# Mutating a nanobody against a peptidyl-prolyl isomerase

The surface covered by this nanobody combined exposed strand edges, patches of nonpolar side chains and a cluster of glutamates. It belonged to a peptidyl-prolyl cis-trans isomerase from Gammaproteobacteria. Every structure and binding effect described here was predicted by computer, and none was measured.

Target sequence: MNPENVKTVQENSQVEISFKLSLLDGTLVEKTEEDEVFAFQIGDGQFLNNLDELLIGLEVGTTGKFTLMPEQAFGLPDPVNFQTMPKSDFPEDMPLEEGYVIGFNTPTGEEVPATIYDVKENEVVIDFNHPLSGQVVVFEAKIESILS

Starting binder: EVQLVESGGGLVEAGGSLRLSCVASGLAISRYNLAWFRQVPGQEREFVSHISWFGGRTYYADSVKGRFTISRDNAKNAMYLQMNELKPDDTAVYYCAALPITKTGRYDPDEYVFWGQGTQVTVSS

Predicted starting complex, target first:
């Protein structure tokens, strides 16, 4: 707790923020809309990959901008998570385009997301890594209020 | 096979409520932005509501704000639309749709990759 009448974000603070998440080349991944705030509690697990910890110590009205290497963001891709499958394993009406994220059923019945990495004449390479793995991510957030 | 299947449509009197469901298979909704669109015959598909993959943030068309509530249940691989205070102008076929997390055109139906077949909602006066 900052004792000088200036609240700062602390562990377990209830905050409202506006934010923008982008790739290093400027590609937008996600953002709050104009006049939107996102309310959450620091450390409650709603913000992925410890992004909320980066806000600790900021005052209301402060904008933080953080460039995160892949291991600080969504992880590095693991080569074992790329698999090649025949096109015949896919429904004929499924769009097989590079970059599409589709779900696969595991033998235990869990559905897991995977990205179409490469489309060849008779085969498709499927990437089971997180779609943002390997990416440098820029996280920009403004503290709009600290509620508790 | 990727499928989005809507249910819960029907006939309701003005002022009434309906709850639409969209159940996905072959697609893990946790990695998608999800939305409801609606269409009146002879018109373009109209944005109704969107729920983001990141932080579960929700967005609504002005015409439904305060009356409709979008939600998702990743464990059931399902999305819902609670529709309260229904008006005759809400009569339409309602579609659920999925937008990859690498896309940001949440209001543009042309950006959405997977679509359900729709469920009819009819609001009588």
């Amino acid at each position: 707790m900052n004792p000088e009448n200036v609240k700062t974000v602390q562990e377990n603070s209830q905050v409202e923020i506006s934010f923008k998440l982008s790739l290093l080349d400027g590609t937008l991944v996600e953002k709050t809309e104009e006049d939107e705030v996102f309310a959450f509690q620091i450390g409650d697990g709603q913000f992925l990959n410890n992004l909320d910890e980066l806000l600790i110590g900021l005052e209301v009205g402060t904008t933080g901008k953080f460039t995160l290497m892949p291991e600080q963001a969504f992880g590095l891709p693991d080569p074992v998570n790329f698999q090649t499958m025949p096109k015949s394993d896919f429904p004929e009406d499924m769009p097989l385009e590079e970059g599409y994220v589709i779900g696969f059923n595991t033998p235990t019945g869990e559905e897991v997301p995977a990205t179409i990495y490469d489309v060849k004449e008779n085969e498709v390479v499927i990437d089971f890594n997180h779609p943002l793995s390997g990416q440098v991510v820029v996280f920009e957030a403004k503290i709009e209020s600290i509620l508790s | 096979e990727v499928q989005l299947v809507e249910s819960g449509g029907g006939l309701v009197e003005a002022g009434g409520s309906l709850r639409l469901s969209c159940v996905a298979s072959g697609l893990a909704i946790s990695r998608y932005n999800l939305a409801w669109f609606r269409q009146v015959p002879g018109q373009e598909r109209e944005f109704v509501s969107h729920i983001s993959w990141f932080g579960g943030r929700t967005y609504y068309a002005d015409s439904v704000k305060g009356r409709f509530t979008i939600s998702r249940d990743n464990a059931k691989n399902a999305m819902y639309l609670q529709m309260n205070e229904l008006k005759p102008d809400d009569t339409a076929v309602y579609y659920c749709a999925a937008l990859p997390i690498t896309k940001t055109g949440r209001y543009d139906p042309d950006e959405y990759v997977f679509w359900g077949q729709g469920t009819q909602v009819t609001v009588s006066s």

Residues are numbered sequentially along each chain, without an antibody numbering scheme. Of the binder's three binding loops, CDR1 lay against target V101, P113 and P131. CDR2 met target F19, L21, F47 and F74, along with the acidic E30, E33 and E36. CDR3 reached from those glutamates to target P95 and Y100. Each mutant was made from the running best, initially the starting binder, and compared with it.

## S52N

Binder S52, in CDR2, formed a hydrogen bond with target E30. In this model, changing it to asparagine appeared to leave the binder worse at binding the target.

The mutant could not be placed reliably and was dropped. Asparagine can also donate hydrogen bonds, but its longer side chain may have missed the geometry that serine provided.

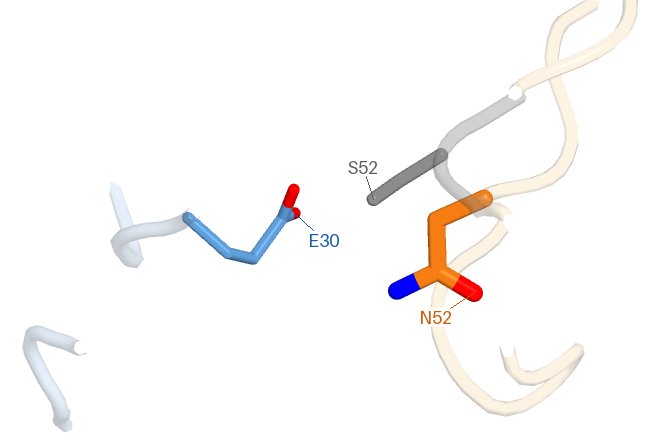
Binder S52N beside target E30, with the old side chain in gray, the new one in orange and the target residue in blue. In every panel, a dashed line is a polar contact in that particular model; the description keeps to bonds found in a majority of the models.

## V113I and F114L

These mutations altered neighbors in CDR3, where V113 rested against target Y100 and F114 against target P95. Following them, the binder was predicted to bind more weakly.

Its new contacts were uncertain, and neither mutation was kept. Aromatic rings stack well against proline, so losing the phenylalanine may have mattered, although the pair could not be separated.

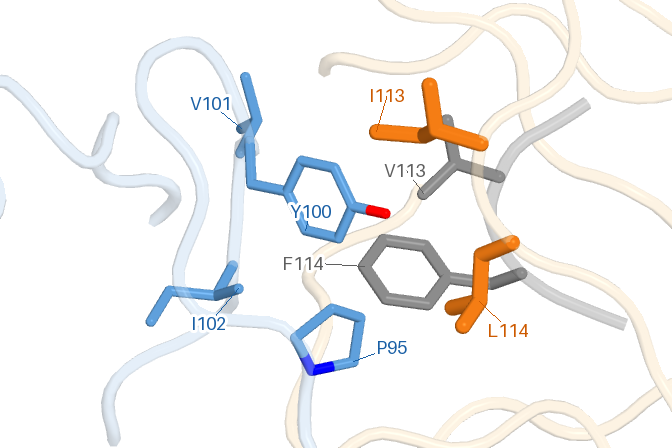
Binder V113I and F114L with target P95, Y100, V101 and I102.

## F54Y and G55E

In CDR2, F54 nestled among target F19, L21, E30 and F47, while binder G55 only grazed target F38 and Q46. As a result of F54Y and G55E, predicted affinity decreased.

No dependable arrangement emerged, and the pair was discarded. A hydroxyl in a largely nonpolar pocket or a negative charge near target E30 could each have been responsible.

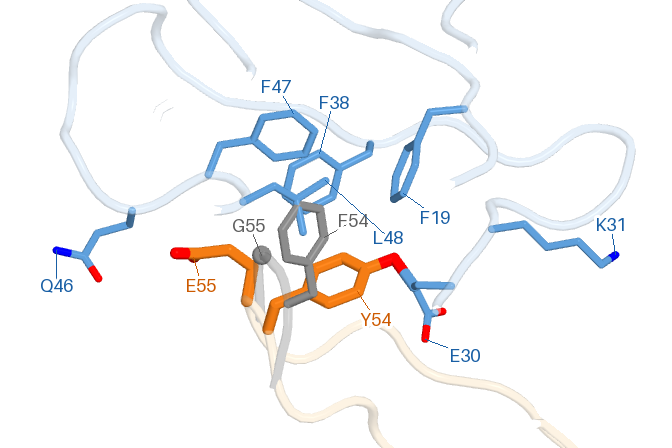
Binder F54Y and G55E with target F19, E30, F38, Q46 and F47.

## R106I and V113D

R106, in CDR3, formed salt bridges with target E30 and E33 and a hydrogen bond to the backbone of target K31. Binder V113 touched target Y100. In the model, R106I with V113D appeared to make the nanobody a poorer binder.

Its placement was unclear, and the running best stood. Removing a positive charge while adding a negative one plausibly suited this acidic surface badly.

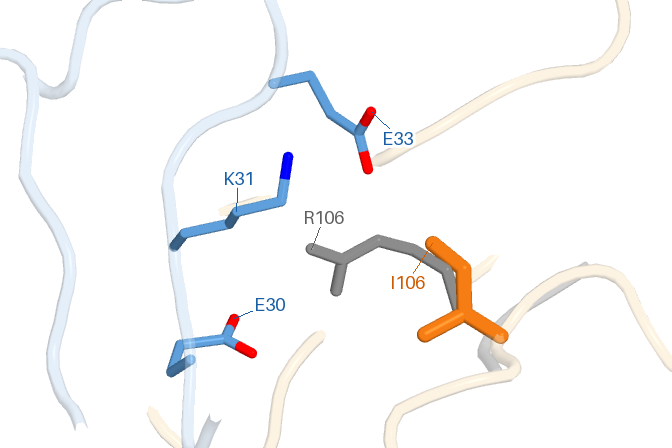
Binder R106I, overlaid on the earlier design's pose, with target E30, K31 and E33.

## S52Y

This mutation put tyrosine in place of the CDR2 serine that bonded to target E30. Following S52Y, the binder was expected to hold the target more weakly.

The prediction gave no trustworthy contacts, and serine stayed. Tyrosine keeps a hydroxyl but carries it much farther from the backbone. Together with S52N, this suggested limited room at the position.

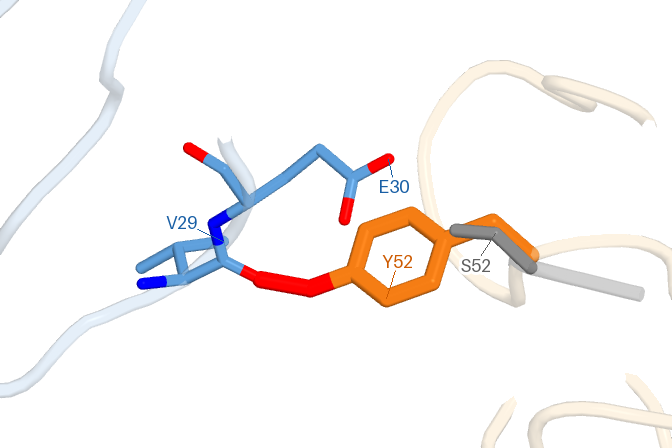
Binder S52Y with target V29 and E30.

## S52G and R106I

Binder S52 and R106 both engaged target E30, and the arginine also reached target K31 and E33. With glycine and isoleucine in their places, computed affinity fell.

The complex was poorly defined, and the pair was set aside. Neither replacement has a side chain able to bond with glutamate, which offered a likely explanation without showing which loss mattered more.

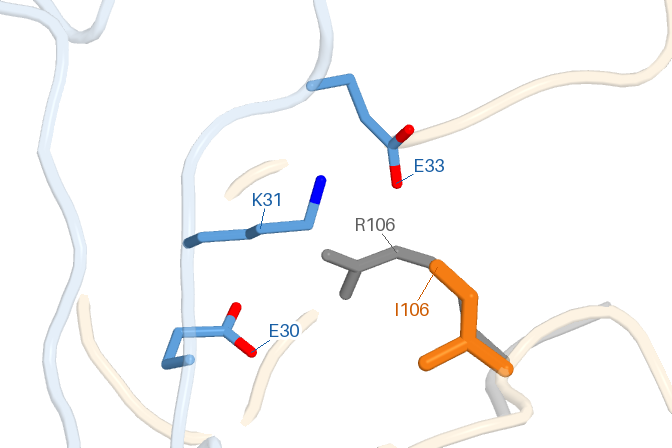
Binder R106I, superimposed on the earlier design's pose, beside target E30, K31 and E33.

## R31K and R106K

Two arginines became lysines. In CDR1, R31 lay across target V101, P113, H130 and P131, while binder R106 paired with target E30 and E33. In this model, the exchange appeared to weaken binding.

The mutant had no reliable position and was not kept. Because charge was preserved, the shape or hydrogen bonding of arginine probably mattered at one or both sites.

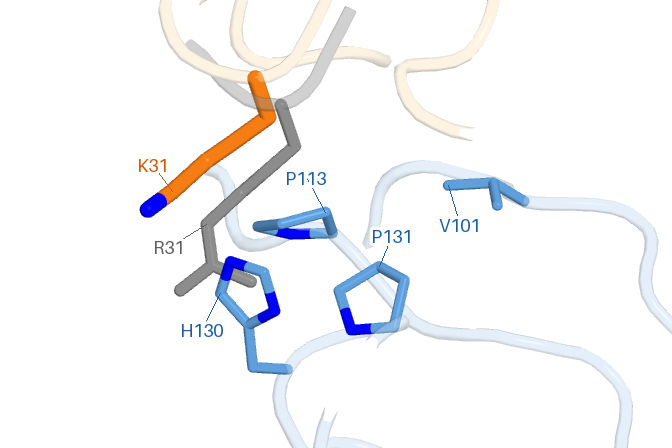
Binder R31K with target V101, P113, H130 and P131.

## Y107V

Y107, in CDR3, leaned against target E33 and formed a hydrogen bond with it. Following Y107V, the binder was predicted to bind less strongly.

The new interface could not be read with confidence, and tyrosine was retained. Valine is short and lacks a hydroxyl, so it probably could not reach or bond to the glutamate.

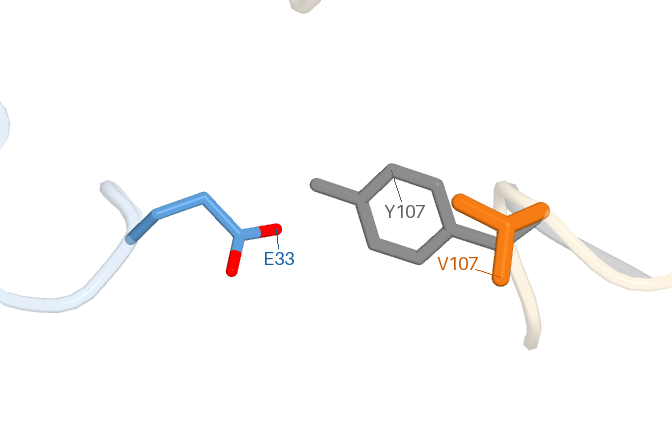
Binder Y107V, laid onto the earlier design's pose, with target E33.

## R57W

R57, in CDR2, formed salt bridges with target E30 and E36, bonded to the backbone of target K31, and lay against target F19 and F38. As a result of R57W, modelled affinity decreased.

No convincing complex was found, so arginine remained. Tryptophan might have suited the nearby phenylalanines, but it is bulky and cannot replace the charge pairing.

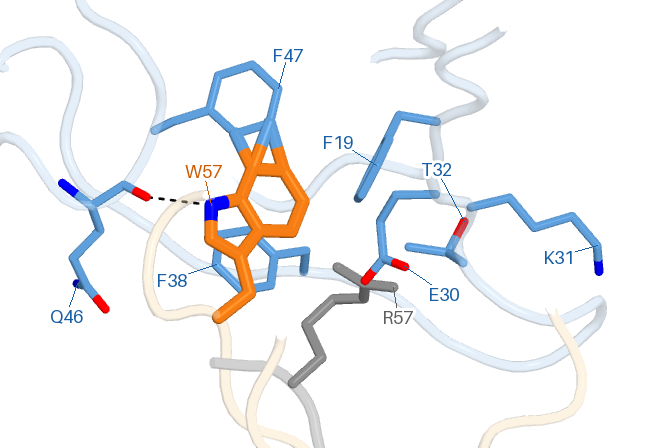
Binder R57W with target F19, E30, K31, T32 and F38.

## V113E

Here the CDR3 valine that rested against target Y100 was changed alone, to glutamate. In this model, V113E appeared to leave the binder about as good at binding as before.

The glutamate only brushed target Y100. Binder E1 and V2 lost touch with target P91 and M94, and binder G26 lost its backbone hydrogen bond to target G103. The contacts did not explain why these losses cost so little. The running best was unchanged, but the tolerance hinted that the earlier mutants at binder position 113 had suffered more from their accompanying mutations.

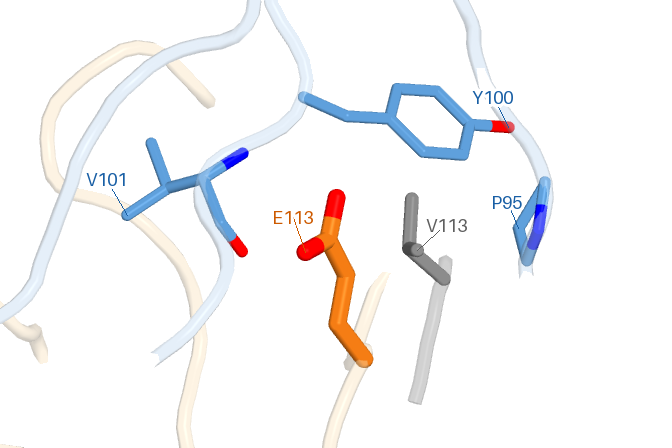
Binder V113E with target P95, Y100 and V101.

## G26H and R106S

The backbone of G26, in CDR1, formed hydrogen bonds with target G103 and E111, while binder R106 bridged target E30 and E33. Following G26H and R106S, predicted binding was weaker.

The binder's position was uncertain, and the pair was rejected. Histidine may have crowded a close approach between backbones, and serine could not have maintained the salt bridges.

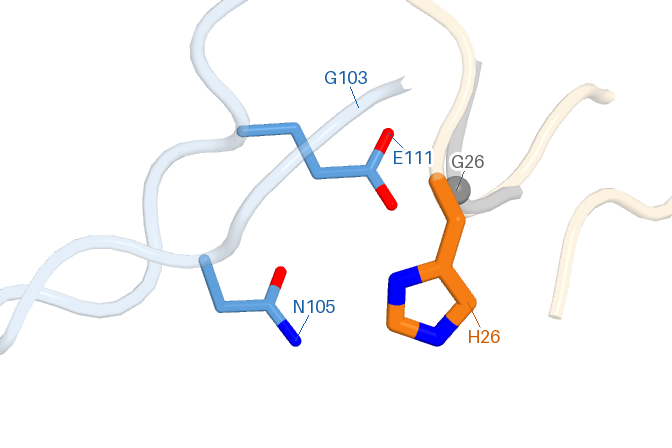
Binder G26H with target G103, N105 and E111.

## R106Q and F114R

These mutations moved a positive charge within CDR3, removing it from R106, beside target E30 and E33, and placing it where F114 met target P95. As a result, computed affinity dropped.

The contacts were unresolved, and neither mutation was carried forward. An arginine elsewhere in the loop may have been no substitute for one at the glutamates, though losing the aromatic ring could also have contributed.

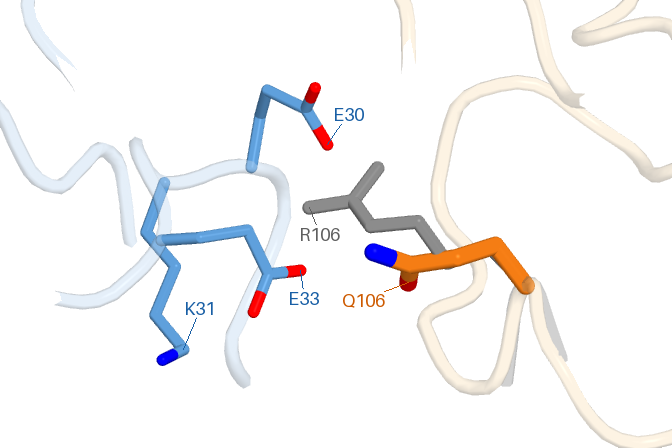
Binder R106Q, placed on the earlier design's pose, with target E30, K31 and E33.

## A28P and R31Y

In CDR1, A28 touched target P113, and binder R31 stretched over target V101, P113, H130 and P131. In this model, A28P with R31Y appeared to leave the binder better at binding the target.

The proline reached target V101 and I102 as well as P113, and the tyrosine kept the arginine's partners. Hydrogen bonds from binder R57 to the target K31 backbone and from binder N77 to target E111 disappeared. Proline may have stiffened the loop, while an aromatic ring may have suited this mostly nonpolar patch. Neither mutation was tested alone, and both entered the running best.

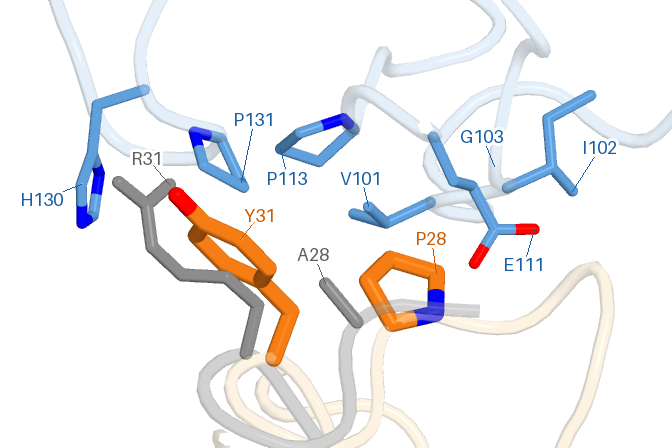
Binder A28P and R31Y with target V101, I102, P113, H130 and P131.

## I101R and F114L

In the new running best, I101 of CDR3 contacted target L132, and binder F114 lay against target P95 and Y100. Following I101R and F114L, the binder was predicted to bind far more weakly.

It could not be positioned with any certainty, and both mutations were dropped. Arginine may have buried a charge against a nonpolar surface. F114L had now appeared in two mutants with weaker predicted binding, but never alone.

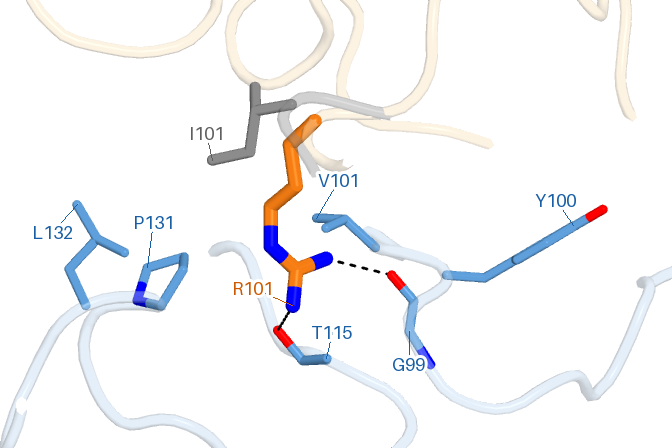
Binder I101R with target G99, Y100, V101, P131 and L132.

## G55A and Y59H

G55, in CDR2, made only glancing contact with target F38 and Q46. Binder Y59 touched target E33 and E36, forming a hydrogen bond with the latter. As a result of G55A and Y59H, predicted affinity increased.

The alanine fitted against target F19, F38 and F47, and its backbone bonded to target E30 and Q46. The histidine kept the bond to target E36. Binder S52 and F54 gained contact with target E30, and binder W53 with target L48. Meanwhile, binder R106 lost its links to target E30 and K31, and binder Y107 no longer leaned on target E33.

A methyl group may have filled a small nonpolar gap unsuited to the glutamate tried earlier, although Y59H could also have contributed. Both mutations joined the running best.

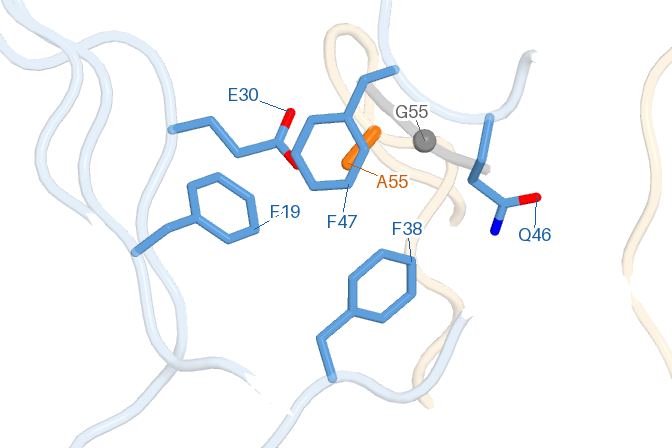
Binder G55A with target F19, E30, F38, Q46 and F47.

## H50R

H50, in CDR2, had no consistent contact with the target. In the model, replacing it with arginine appeared to make the nanobody a far better binder.

The arginine formed a salt bridge with target E30, and its length and positive charge probably explained much of the gain. In CDR3, I101 gained contact with target P131, and binder T102 met target G99 and bonded to its backbone. Binder S52 and F54 gave up their recently gained contacts with target E30, and binder G26 lost its bond to target E111. H50R was carried forward.

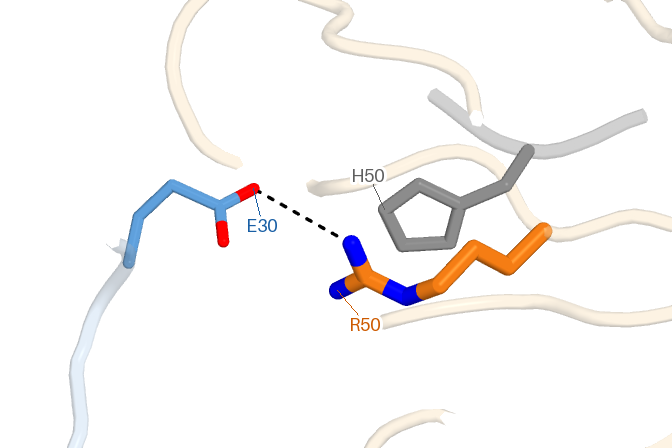
Binder H50R with target E30.

## W53F

W53, in CDR2, lay against target V29, F74 and L132. Following W53F, the binder was expected to bind much more weakly.

Phenylalanine still touched target V29 and F74 but no longer reached L132. The larger tryptophan ring system seemed necessary to span this patch, and it was retained.

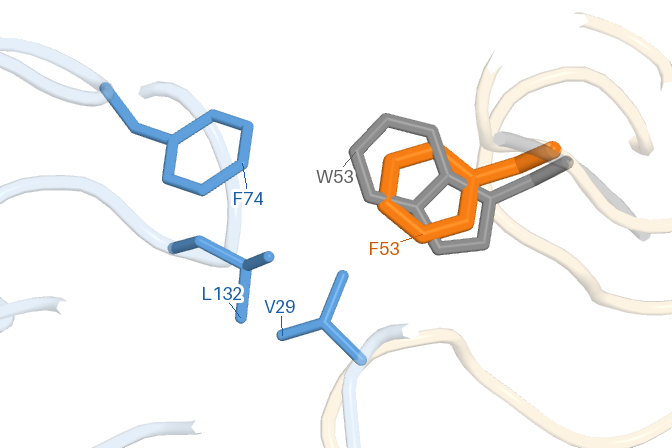
Binder W53F with target V29, F74 and L132.

## A28P, R31Y, H50R, G55A and Y59H together

The best design overall carried these five mutations. It was predicted to bind far better than the starting binder, with a confidently modelled interface.

Final binder: EVQLVESGGGLVEAGGSLRLSCVASGLPISYYNLAWFRQVPGQEREFVSRISWFAGRTHYADSVKGRFTISRDNAKNAMYLQMNELKPDDTAVYYCAALPITKTGRYDPDEYVFWGQGTQVTVSS

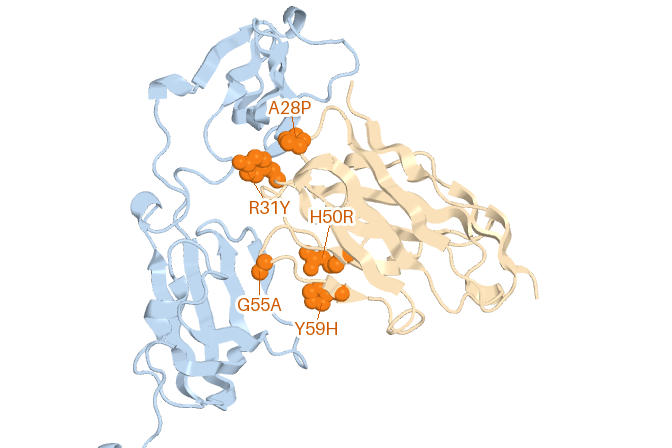
The whole final complex, with the target in pale blue, the binder in pale orange and the side chains that differ from the start as orange spheres.

## What this target wants from a binder

The predictions favored positive charges and hydrogen bond donors around target E30, E33 and E36. In the final model, binder R50, R57 and R106 supplied salt bridges, while S52, H59 and Y107 supplied hydrogen bonds. Single mutations supported arginine at binder positions 50 and 57, serine at 52 and tyrosine at 107. Every mutant lacking R106 fared worse, though each carried a second mutation.

On the nonpolar patches, the predictions favored side chains of matching size. The clearest case was binder W53, spanning target V29, F74 and L132. Evidence from paired mutations also pointed to aromatic rings at binder positions 31, 54 and 114, proline at 28, isoleucine at 101 and glycine at 26. Binder A55 arrived in a favorable pair, although its contacts did not persist in the final model. Binder position 113 tolerated glutamate without benefit.

The changes to avoid, according to these predictions, were enlarging binder S52, shrinking W53 or Y107, and removing the arginines that faced the glutamates. Placing charges against the nonpolar patches was probably unfavorable too.